The starting design was an antibody Fv modelled against a DUF4351 domain-containing protein from Clostridium, where it sat on a largely helical, acidic surface near the C-terminus. All structures and binding effects described here are computed predictions, and none was measured in a laboratory. Residues are numbered sequentially along each chain.

Target sequence: MTDLGKSLIQEGIEKGKAEGIEEGKAELLIKQLMKKFKKVPNEYKEKIKTLPKETIELIAIDIFELNSVEELERYF

Starting design: VH: EVQLVQSGAEVKKPGESLKISCKGSGYSFTNYYIGWVRQMPGKGLEWMGIIYPGDSDTRYSPSFQGQVTISADKSISTAYLQWSSLKASDTAMYYCARIGDRETYYEFWGQGTLVTVSS VL: DIQMTQSPSSLSASVGDRVTITCRASQSIFSFLNWYQQKPGKAPKLLIYAASNLQSGVPSRFSGSGSGTDFTLTISSLQPEDFATYYCQQQTLFRATFGQGTKVEVK

Predicted starting complex, target first:
Amino acid sequence: MTDLGKSLIQEGIEKGKAEGIEEGKAELLIKQLMKKFKKVPNEYKEKIKTLPKETIELIAIDIFELNSVEELERYF
Amino acid sequence: EVQLVQSGAEVKKPGESLKISCKGSGYSFTNYYIGWVRQMPGKGLEWMGIIYPGDSDTRYSPSFQGQVTISADKSISTAYLQWSSLKASDTAMYYCARIGDRETYYEFWGQGTLVTVSS
Amino acid sequence: DIQMTQSPSSLSASVGDRVTITCRASQSIFSFLNWYQQKPGKAPKLLIYAASNLQSGVPSRFSGSGSGTDFTLTISSLQPEDFATYYCQQQTLFRATFGQGTKVEVK
């Protein structure tokens, strides 16, 4: 395996781990929201998946203060 | 240019009502949360609650829920803190503060309103 | 509810000293931790937001670090104007909690 081939493989691993971690955080938040509100509109699920890491973390701390799923609009 | 100007000092007796004010200027009043903070004499800062003047959504610290009312009048860019029946333990400095553009800190503060409640 | 514990409650220091103040959250608050300075008779002033970001106009001798539950404010070389009380604070969109404060006094 060439040095270029090894570098491309390692780059792919690092990129995959970063994307997986962010997707995991968004997925966990969505599960917590569904547990609290029973249903979360698909529009909101899709928006959550595109939020910056910091915003996902902010919602995760605030989740017990949310009175309705519509309050997620404050974070978008 | 953002400013928060609070109403003047108050001297009250236990059982009296009180409404103090915080007028915001230099920004779009309805687009930023305003928080209220108590500081008892010689003590630290205590977060009381927050209001979003755009829709009057109001949240309270558990320690202050039912003890005070936070409100706003967006037509005059003013937030309020009020008591229906003051206690001597309400003697404190009260600050209003506005969040910064990133929303998770208080960037602008009023000058404070000293409330003294004594027999 | 999230509790914020500062240490120490007070300290005595001289101009030029390195001062370190710590803050511990009762649960992870990620990096949503702010530091404020308050002088007698004045409103608090924001120093650091999001754990480590220096607010505009704040001298570079102030720095913040940490994430999760343990946070530190450092003043690398204390100046006469730095004798004050310092508060940590967690803040999200709907809630905030202050630490009890740390008074930095002249030795």

Light-chain Phe30 and Phe32, in CDR-L1, lay against the target's Glu57 and Ile61, with Phe32 and heavy-chain Thr104 also touching Leu58. In CDR-L3, light-chain Thr92 and the backbone of Leu93 hydrogen-bonded to the target's Asp62, Phe94 reached Leu66 and Tyr75, and Arg95 paired with Glu65. Heavy-chain Tyr33, Asp55 and Asp57 gathered around the target's Arg74, while heavy-chain Arg59 formed a salt bridge with Glu71.

The first candidate, heavy-chain I99L + light-chain Q90N + F94K, was predicted to boost affinity for the target. Lys94 gave up the phenylalanine's contact with the target's Leu66 but gained a salt bridge to Glu71, and a positive charge plausibly suited these acidic surroundings. Elsewhere, the salt bridges from heavy-chain Asp57 and light-chain Arg95 dropped out. Positions 99 and 90 had no steady target contact, though they may have contributed indirectly. All three mutations were carried forward.

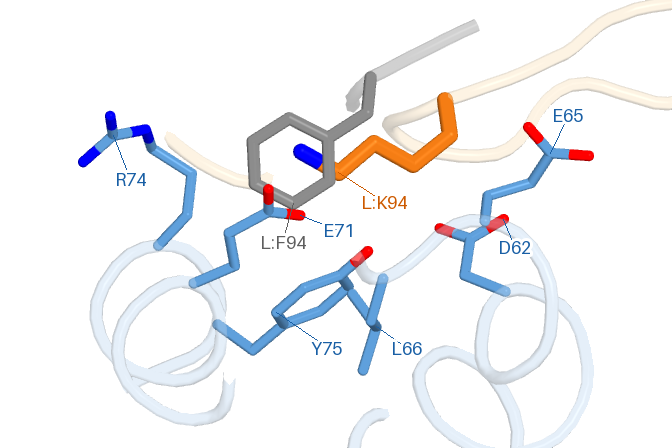
Light-chain F94K among the target's Asp62, Glu65, Leu66 and Glu71, with the old side chain gray, the new one orange and target residues blue. Only one of the repeated predictions is pictured each time, with dashes for its possible hydrogen bonds; the description keeps to bonds found in a majority of the models.

The interaction made by the heavy-chain D55E + light-chain I29R + F30I variant lost much of its predicted strength against the running best, and no reliable binding pose emerged. Heavy-chain Asp55 had paired with the target's Arg74, while light-chain Phe30 had covered Glu57 and Ile61 and Ile29 had only grazed Ile61. A longer acid, a lost ring or a new charge in CDR-L1 could each have disturbed the fit.

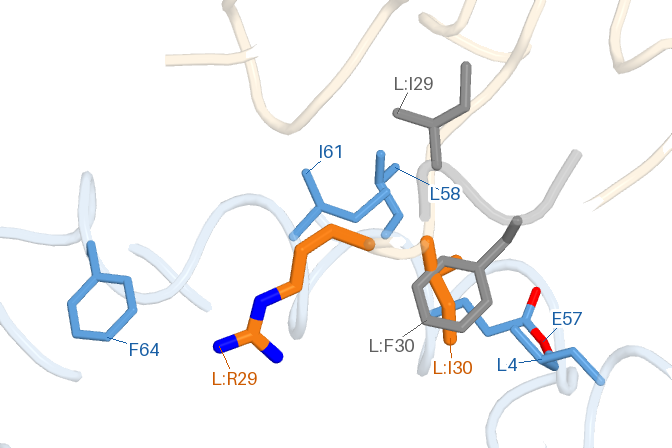
Light-chain F30I and I29R, overlaid on the earlier pose, near the target's Glu57, Leu58 and Ile61.

Once heavy-chain Y52W + D55Q + light-chain L93I were made, the modelled interaction was severely undermined, leaving the pose uncertain. Heavy-chain Tyr52 and Asp55 had both engaged the target's Arg74. Light-chain Leu93 had nestled against Leu58 and Tyr75 while its backbone bonded to Asp62. Isoleucine branches closer to the backbone and may have fitted poorly there, but the three effects could not be separated.

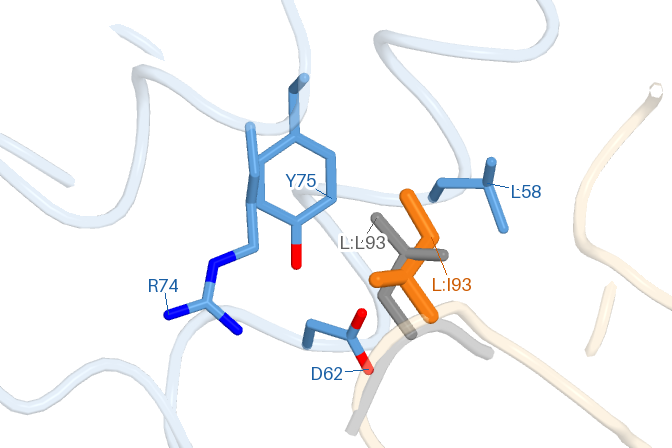
Light-chain L93I beside the target's Leu58, Asp62, Arg74 and Tyr75.

The heavy-chain T104S + light-chain F32Y mutations sharply compromised predicted affinity, and the antibody could not be placed with confidence. Thr104 and Phe32 had both touched the target's Leu58, with Phe32 also meeting Glu54, Glu57 and Ile61. Removing one methyl group and adding one hydroxyl are small changes, which suggested that this greasy patch demanded a close fit.

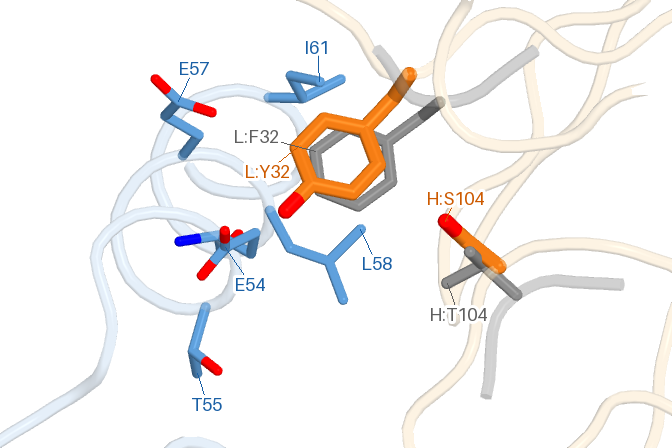
Light-chain F32Y and heavy-chain T104S near the target's Glu54, Glu57, Leu58 and Ile61.

The light-chain F30Y + K94F variant lost computed strength against the running best. Tyr30 kept the same target partners, Glu57 and Ile61. Phe94 recovered Leu66 but surrendered the salt bridge to Glu71, and heavy-chain Tyr33 slipped off Arg74. This supported the idea that charge was worth more than a ring at position 94, although the tyrosine may have shared the cost.

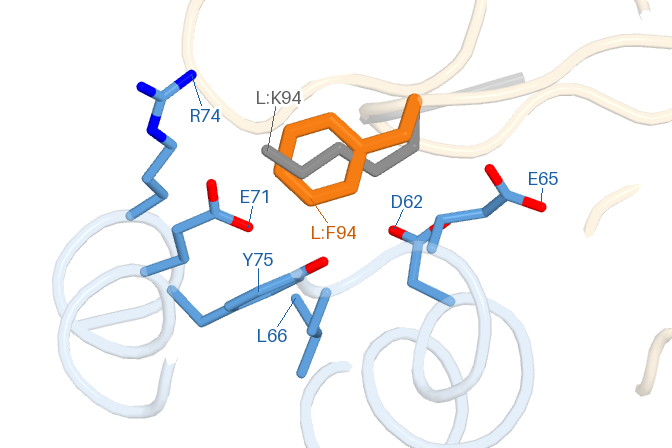
Light-chain K94F among the target's Asp62, Glu65, Leu66, Glu71 and Tyr75.

With heavy-chain R102N + light-chain L93G in place, the predicted interaction was badly weakened and had no dependable geometry. Arg102, in CDR-H3, had rested against the target's terminal Phe76. Glycine at 93 removed the side chain that had met Leu58 and Tyr75, and may also have loosened the backbone that bonded to Asp62.

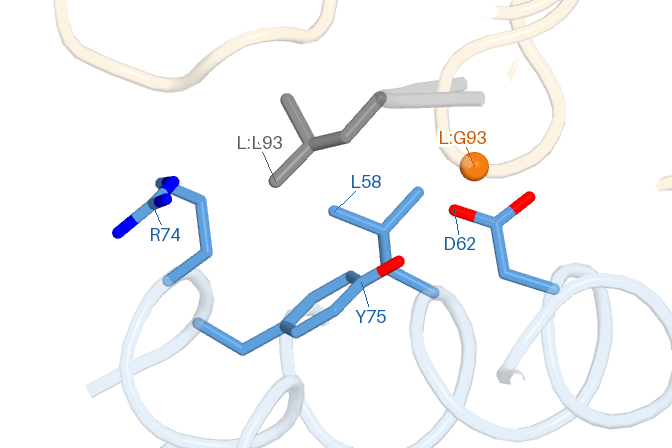
Light-chain L93G, overlaid on the earlier pose, with the target's Leu58, Asp62, Arg74 and Tyr75.

The light-chain F30L + F32L + L93K mutations were expected to cut affinity steeply, and again no trustworthy pose was found. Leucines kept CDR-L1 hydrophobic but lacked the broad, flat faces that had covered the target's Glu57 and Ile61. Lys93 brought a charge to a position that had faced Leu58 and Tyr75, probably an unwelcoming spot even on an acidic target.

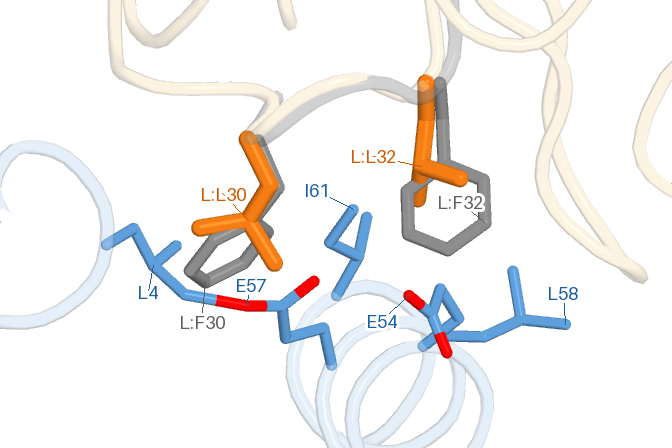
Light-chain F32L and F30L, overlaid on the earlier pose, near the target's Glu57, Leu58 and Ile61.

The interaction made by the heavy-chain N31S + G100A variant gained predicted strength over the running best. Neither position, in CDR-H1 and CDR-H3 respectively, touched the target steadily before or after, so contacts did not explain the gain. Alanine is less flexible than glycine and might have steadied its loop. This candidate became the running best.

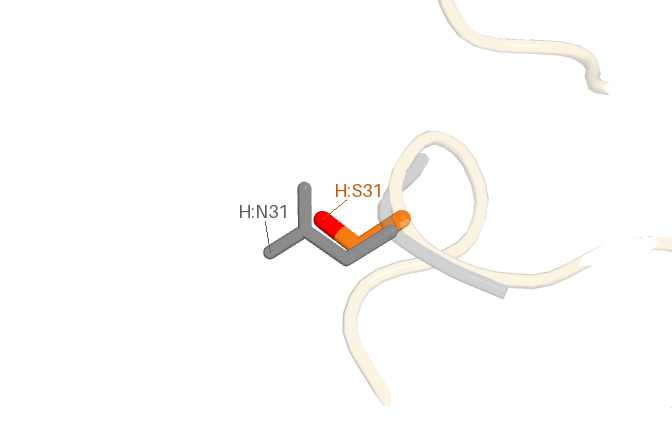
Heavy-chain N31S, with no target residue close enough to be drawn.

Once heavy-chain Y33H + R59Y + light-chain L93Q were introduced, the computed interaction was deeply undermined and its pose was in doubt. Heavy-chain Tyr33 had leaned on the target's Arg74, and Arg59 had bonded to Glu71 and the backbone of Glu65. Glutamine also put a polar group where light-chain Leu93 had met Leu58 and Tyr75. Any of these changes could have contributed.

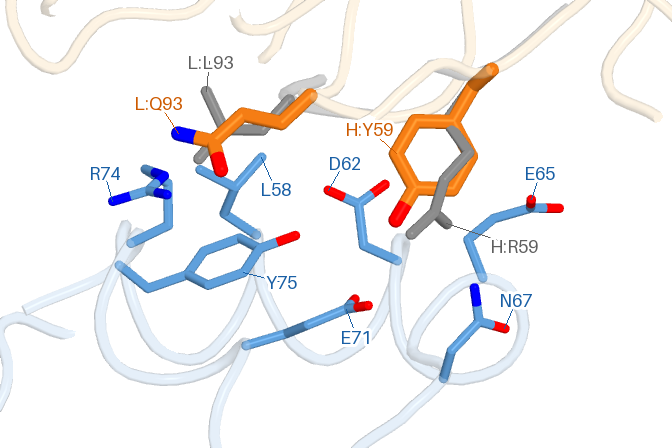
Light-chain L93Q and heavy-chain R59Y, overlaid on the earlier pose, with the target's Leu58, Glu65, Glu71 and Tyr75.

The heavy-chain R59S + R102K mutations left predicted affinity about unchanged. Ser59 lost both the salt bridge to the target's Glu71 and the hydrogen bond to Glu65, while position 102 had no steady contact with either side chain. Arg59 therefore looked dispensable, perhaps because light-chain Lys94 already paired with Glu71. The running best stayed as it was.

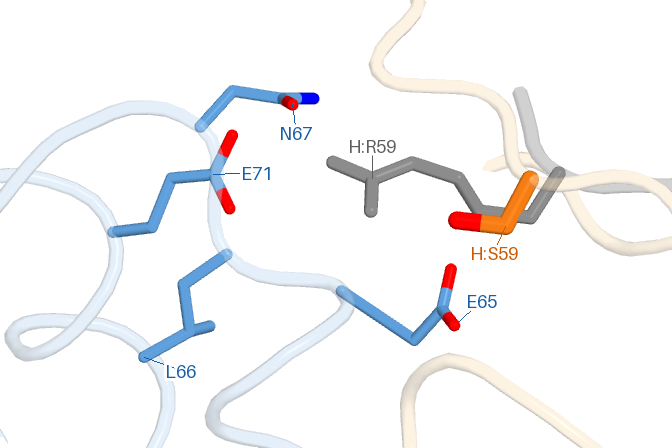
Heavy-chain R59S near the target's Glu65, Leu66, Asn67 and Glu71.

The heavy-chain D101Q + T104F + light-chain K94F variant fell far below the running best in modelled strength, without a credible pose. Heavy-chain Asp101 had made no steady contact, but Thr104 had touched the target's Leu58, where a bulky ring may have been too much. Phenylalanine at light-chain 94 again removed the charge that had paired with Glu71.

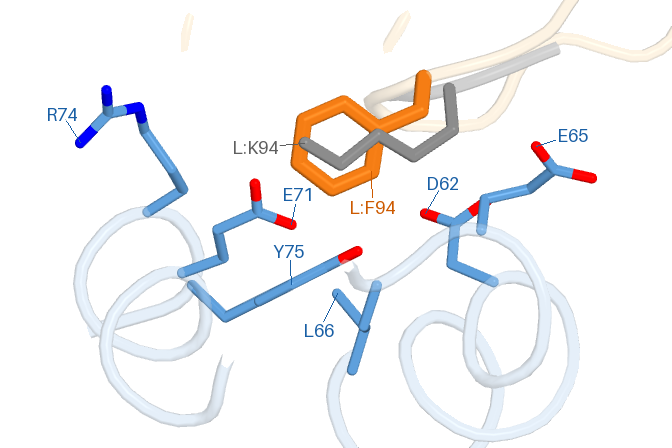
Light-chain K94F with the target's Asp62, Glu65, Glu71 and Arg74.

After heavy-chain Y52L + light-chain L93Y, the predicted interaction was much weaker. Leu52 still touched the target's Arg74, and Tyr93 reached Leu58, Arg74 and Tyr75, but the backbone hydrogen bond from position 93 to Asp62 disappeared. The larger ring may have displaced CDR-L3. A new bond from heavy-chain Arg102 to the backbone of the target's Phe76 evidently did not compensate.

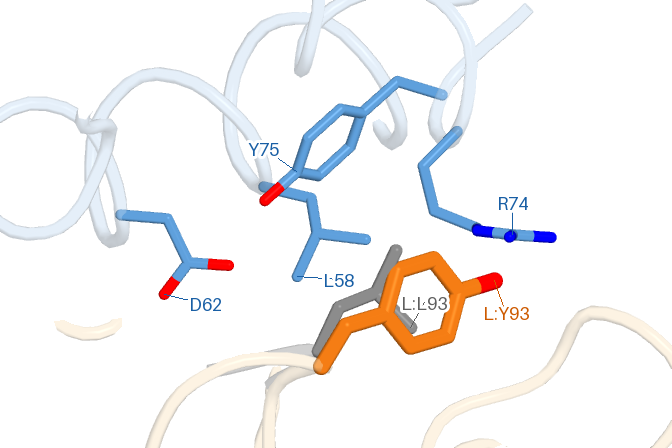
Light-chain L93Y beside the target's Leu58, Asp62, Arg74 and Tyr75.

The heavy-chain R102Q + light-chain F32D mutations heavily compromised computed affinity and left no convincing pose. Arg102 had no steady contact to lose, making Asp32 the likelier cause. It removed the ring from the target's Leu58 and Ile61 and brought a negative charge toward Glu54 and Glu57.

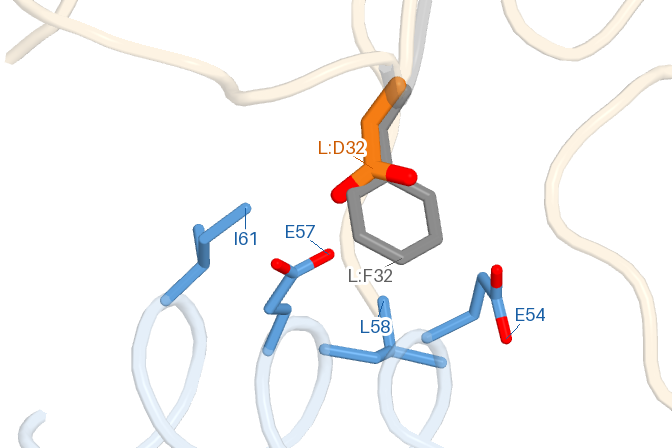
Light-chain F32D, overlaid on the earlier pose, near the target's Glu54, Glu57, Leu58 and Ile61.

The interaction made by the heavy-chain Y52W + D55N + R59S variant was predicted to be stronger than that of the running best. Trp52 kept contact with the target's Arg74, offering a larger aromatic face, which generally suits arginine. Asn55 only brushed Arg74 and Ser59 made no steady contact, so both former salt bridges were gone. Meanwhile, light-chain Lys94 picked up a hydrogen bond to the backbone of Glu65, a role Arg59 had filled.

All three mutations were carried forward, with no single one isolated as the cause. The earlier loss with Y52W now seemed more likely to have come from its companions, heavy-chain D55Q or light-chain L93I.

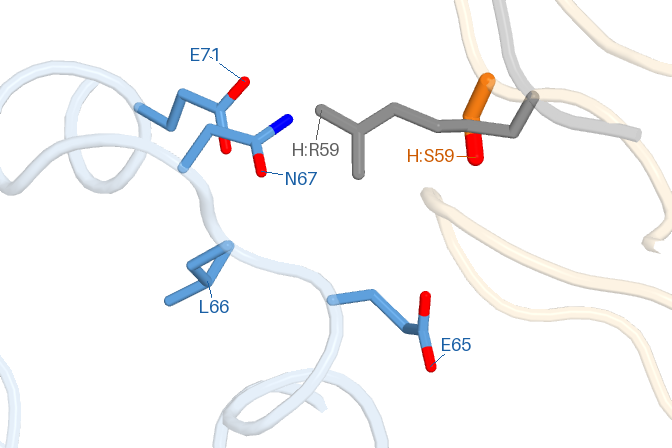
Heavy-chain R59S with the target's Glu65, Leu66, Asn67 and Glu71.

Once heavy-chain W52Y + D57G were made, the modelled interaction was greatly undermined. Glycine removed an acid that had sat close to the target's Glu71, which might have been expected to help, but it only grazed Arg74. Tyr52 no longer held Arg74 steadily, and light-chain Lys94 now lay near that like-charged residue. Asp57 may have been balancing the two positive charges.

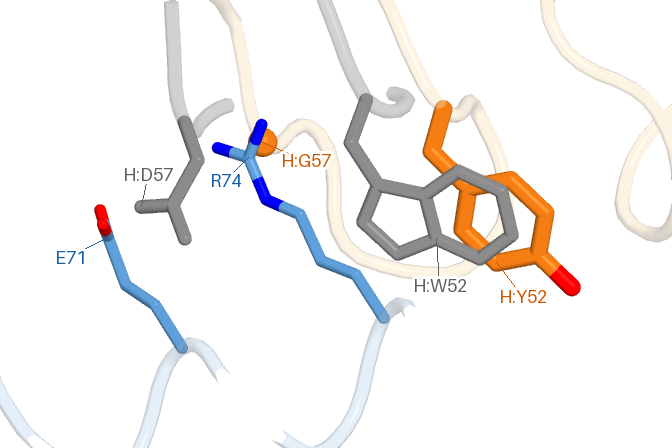
Heavy-chain D57G and W52Y near the target's Glu71 and Arg74.

The heavy-chain W52Y + D57G + R102K mutations also lowered predicted affinity against the running best, though less severely. None of the three new residues touched the target steadily. Heavy-chain Tyr33 lost the target's Arg74, the backbone of light-chain Leu93 switched its bond from Asp62 to Arg74, and Lys94 again sat near that arginine. The contacts did not explain why adding R102K softened the loss.

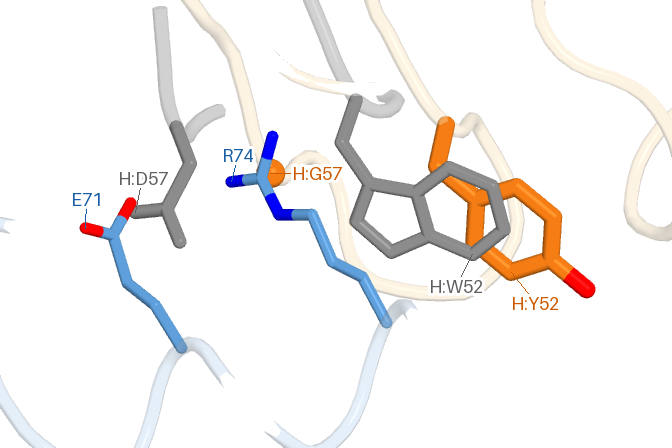
Heavy-chain D57G and W52Y with the target's Glu71 and Arg74.

The best design overall carried heavy-chain N31S + Y52W + D55N + R59S + I99L + G100A and light-chain Q90N + F94K. Its predicted binding was far better than the starting design's, and its interface was modelled with confidence.

Final design: VH: EVQLVQSGAEVKKPGESLKISCKGSGYSFTSYYIGWVRQMPGKGLEWMGIIWPGNSDTSYSPSFQGQVTISADKSISTAYLQWSSLKASDTAMYYCARLADRETYYEFWGQGTLVTVSS VL: DIQMTQSPSSLSASVGDRVTITCRASQSIFSFLNWYQQKPGKAPKLLIYAASNLQSGVPSRFSGSGSGTDFTLTISSLQPEDFATYYCQNQTLKRATFGQGTKVEVK

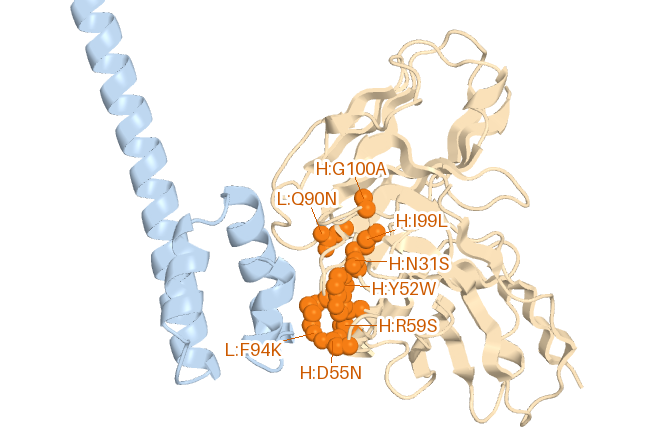
The final complex, with the target pale blue, the binder pale orange and side chains that differ from the start as orange spheres.

Since mutations always came in groups, the preferences at single positions were inferences. The predictions favored a close hydrophobic fit over the target's Leu58 and Ile61, supplied by phenylalanines at light-chain 30 and 32 and a compact threonine at heavy-chain 104. In CDR-L3, they favored keeping Thr92 and the Leu93 backbone bonded to the target's Asp62, with the leucine against Leu58 and Tyr75, and positive side chains at 94 and 95 for Glu71 and Glu65. Around the target's Arg74, they favored aromatic heavy-chain Tyr33 and Trp52, with Asp57 retained, while the salt bridges from heavy-chain 55 and 59 could be given up.

The changes to avoid, on these predictions, were replacing light-chain Leu93 or Phe32, even with close relatives, resizing heavy-chain Thr104, returning light-chain 94 to phenylalanine, and removing heavy-chain Trp52 and Asp57 together.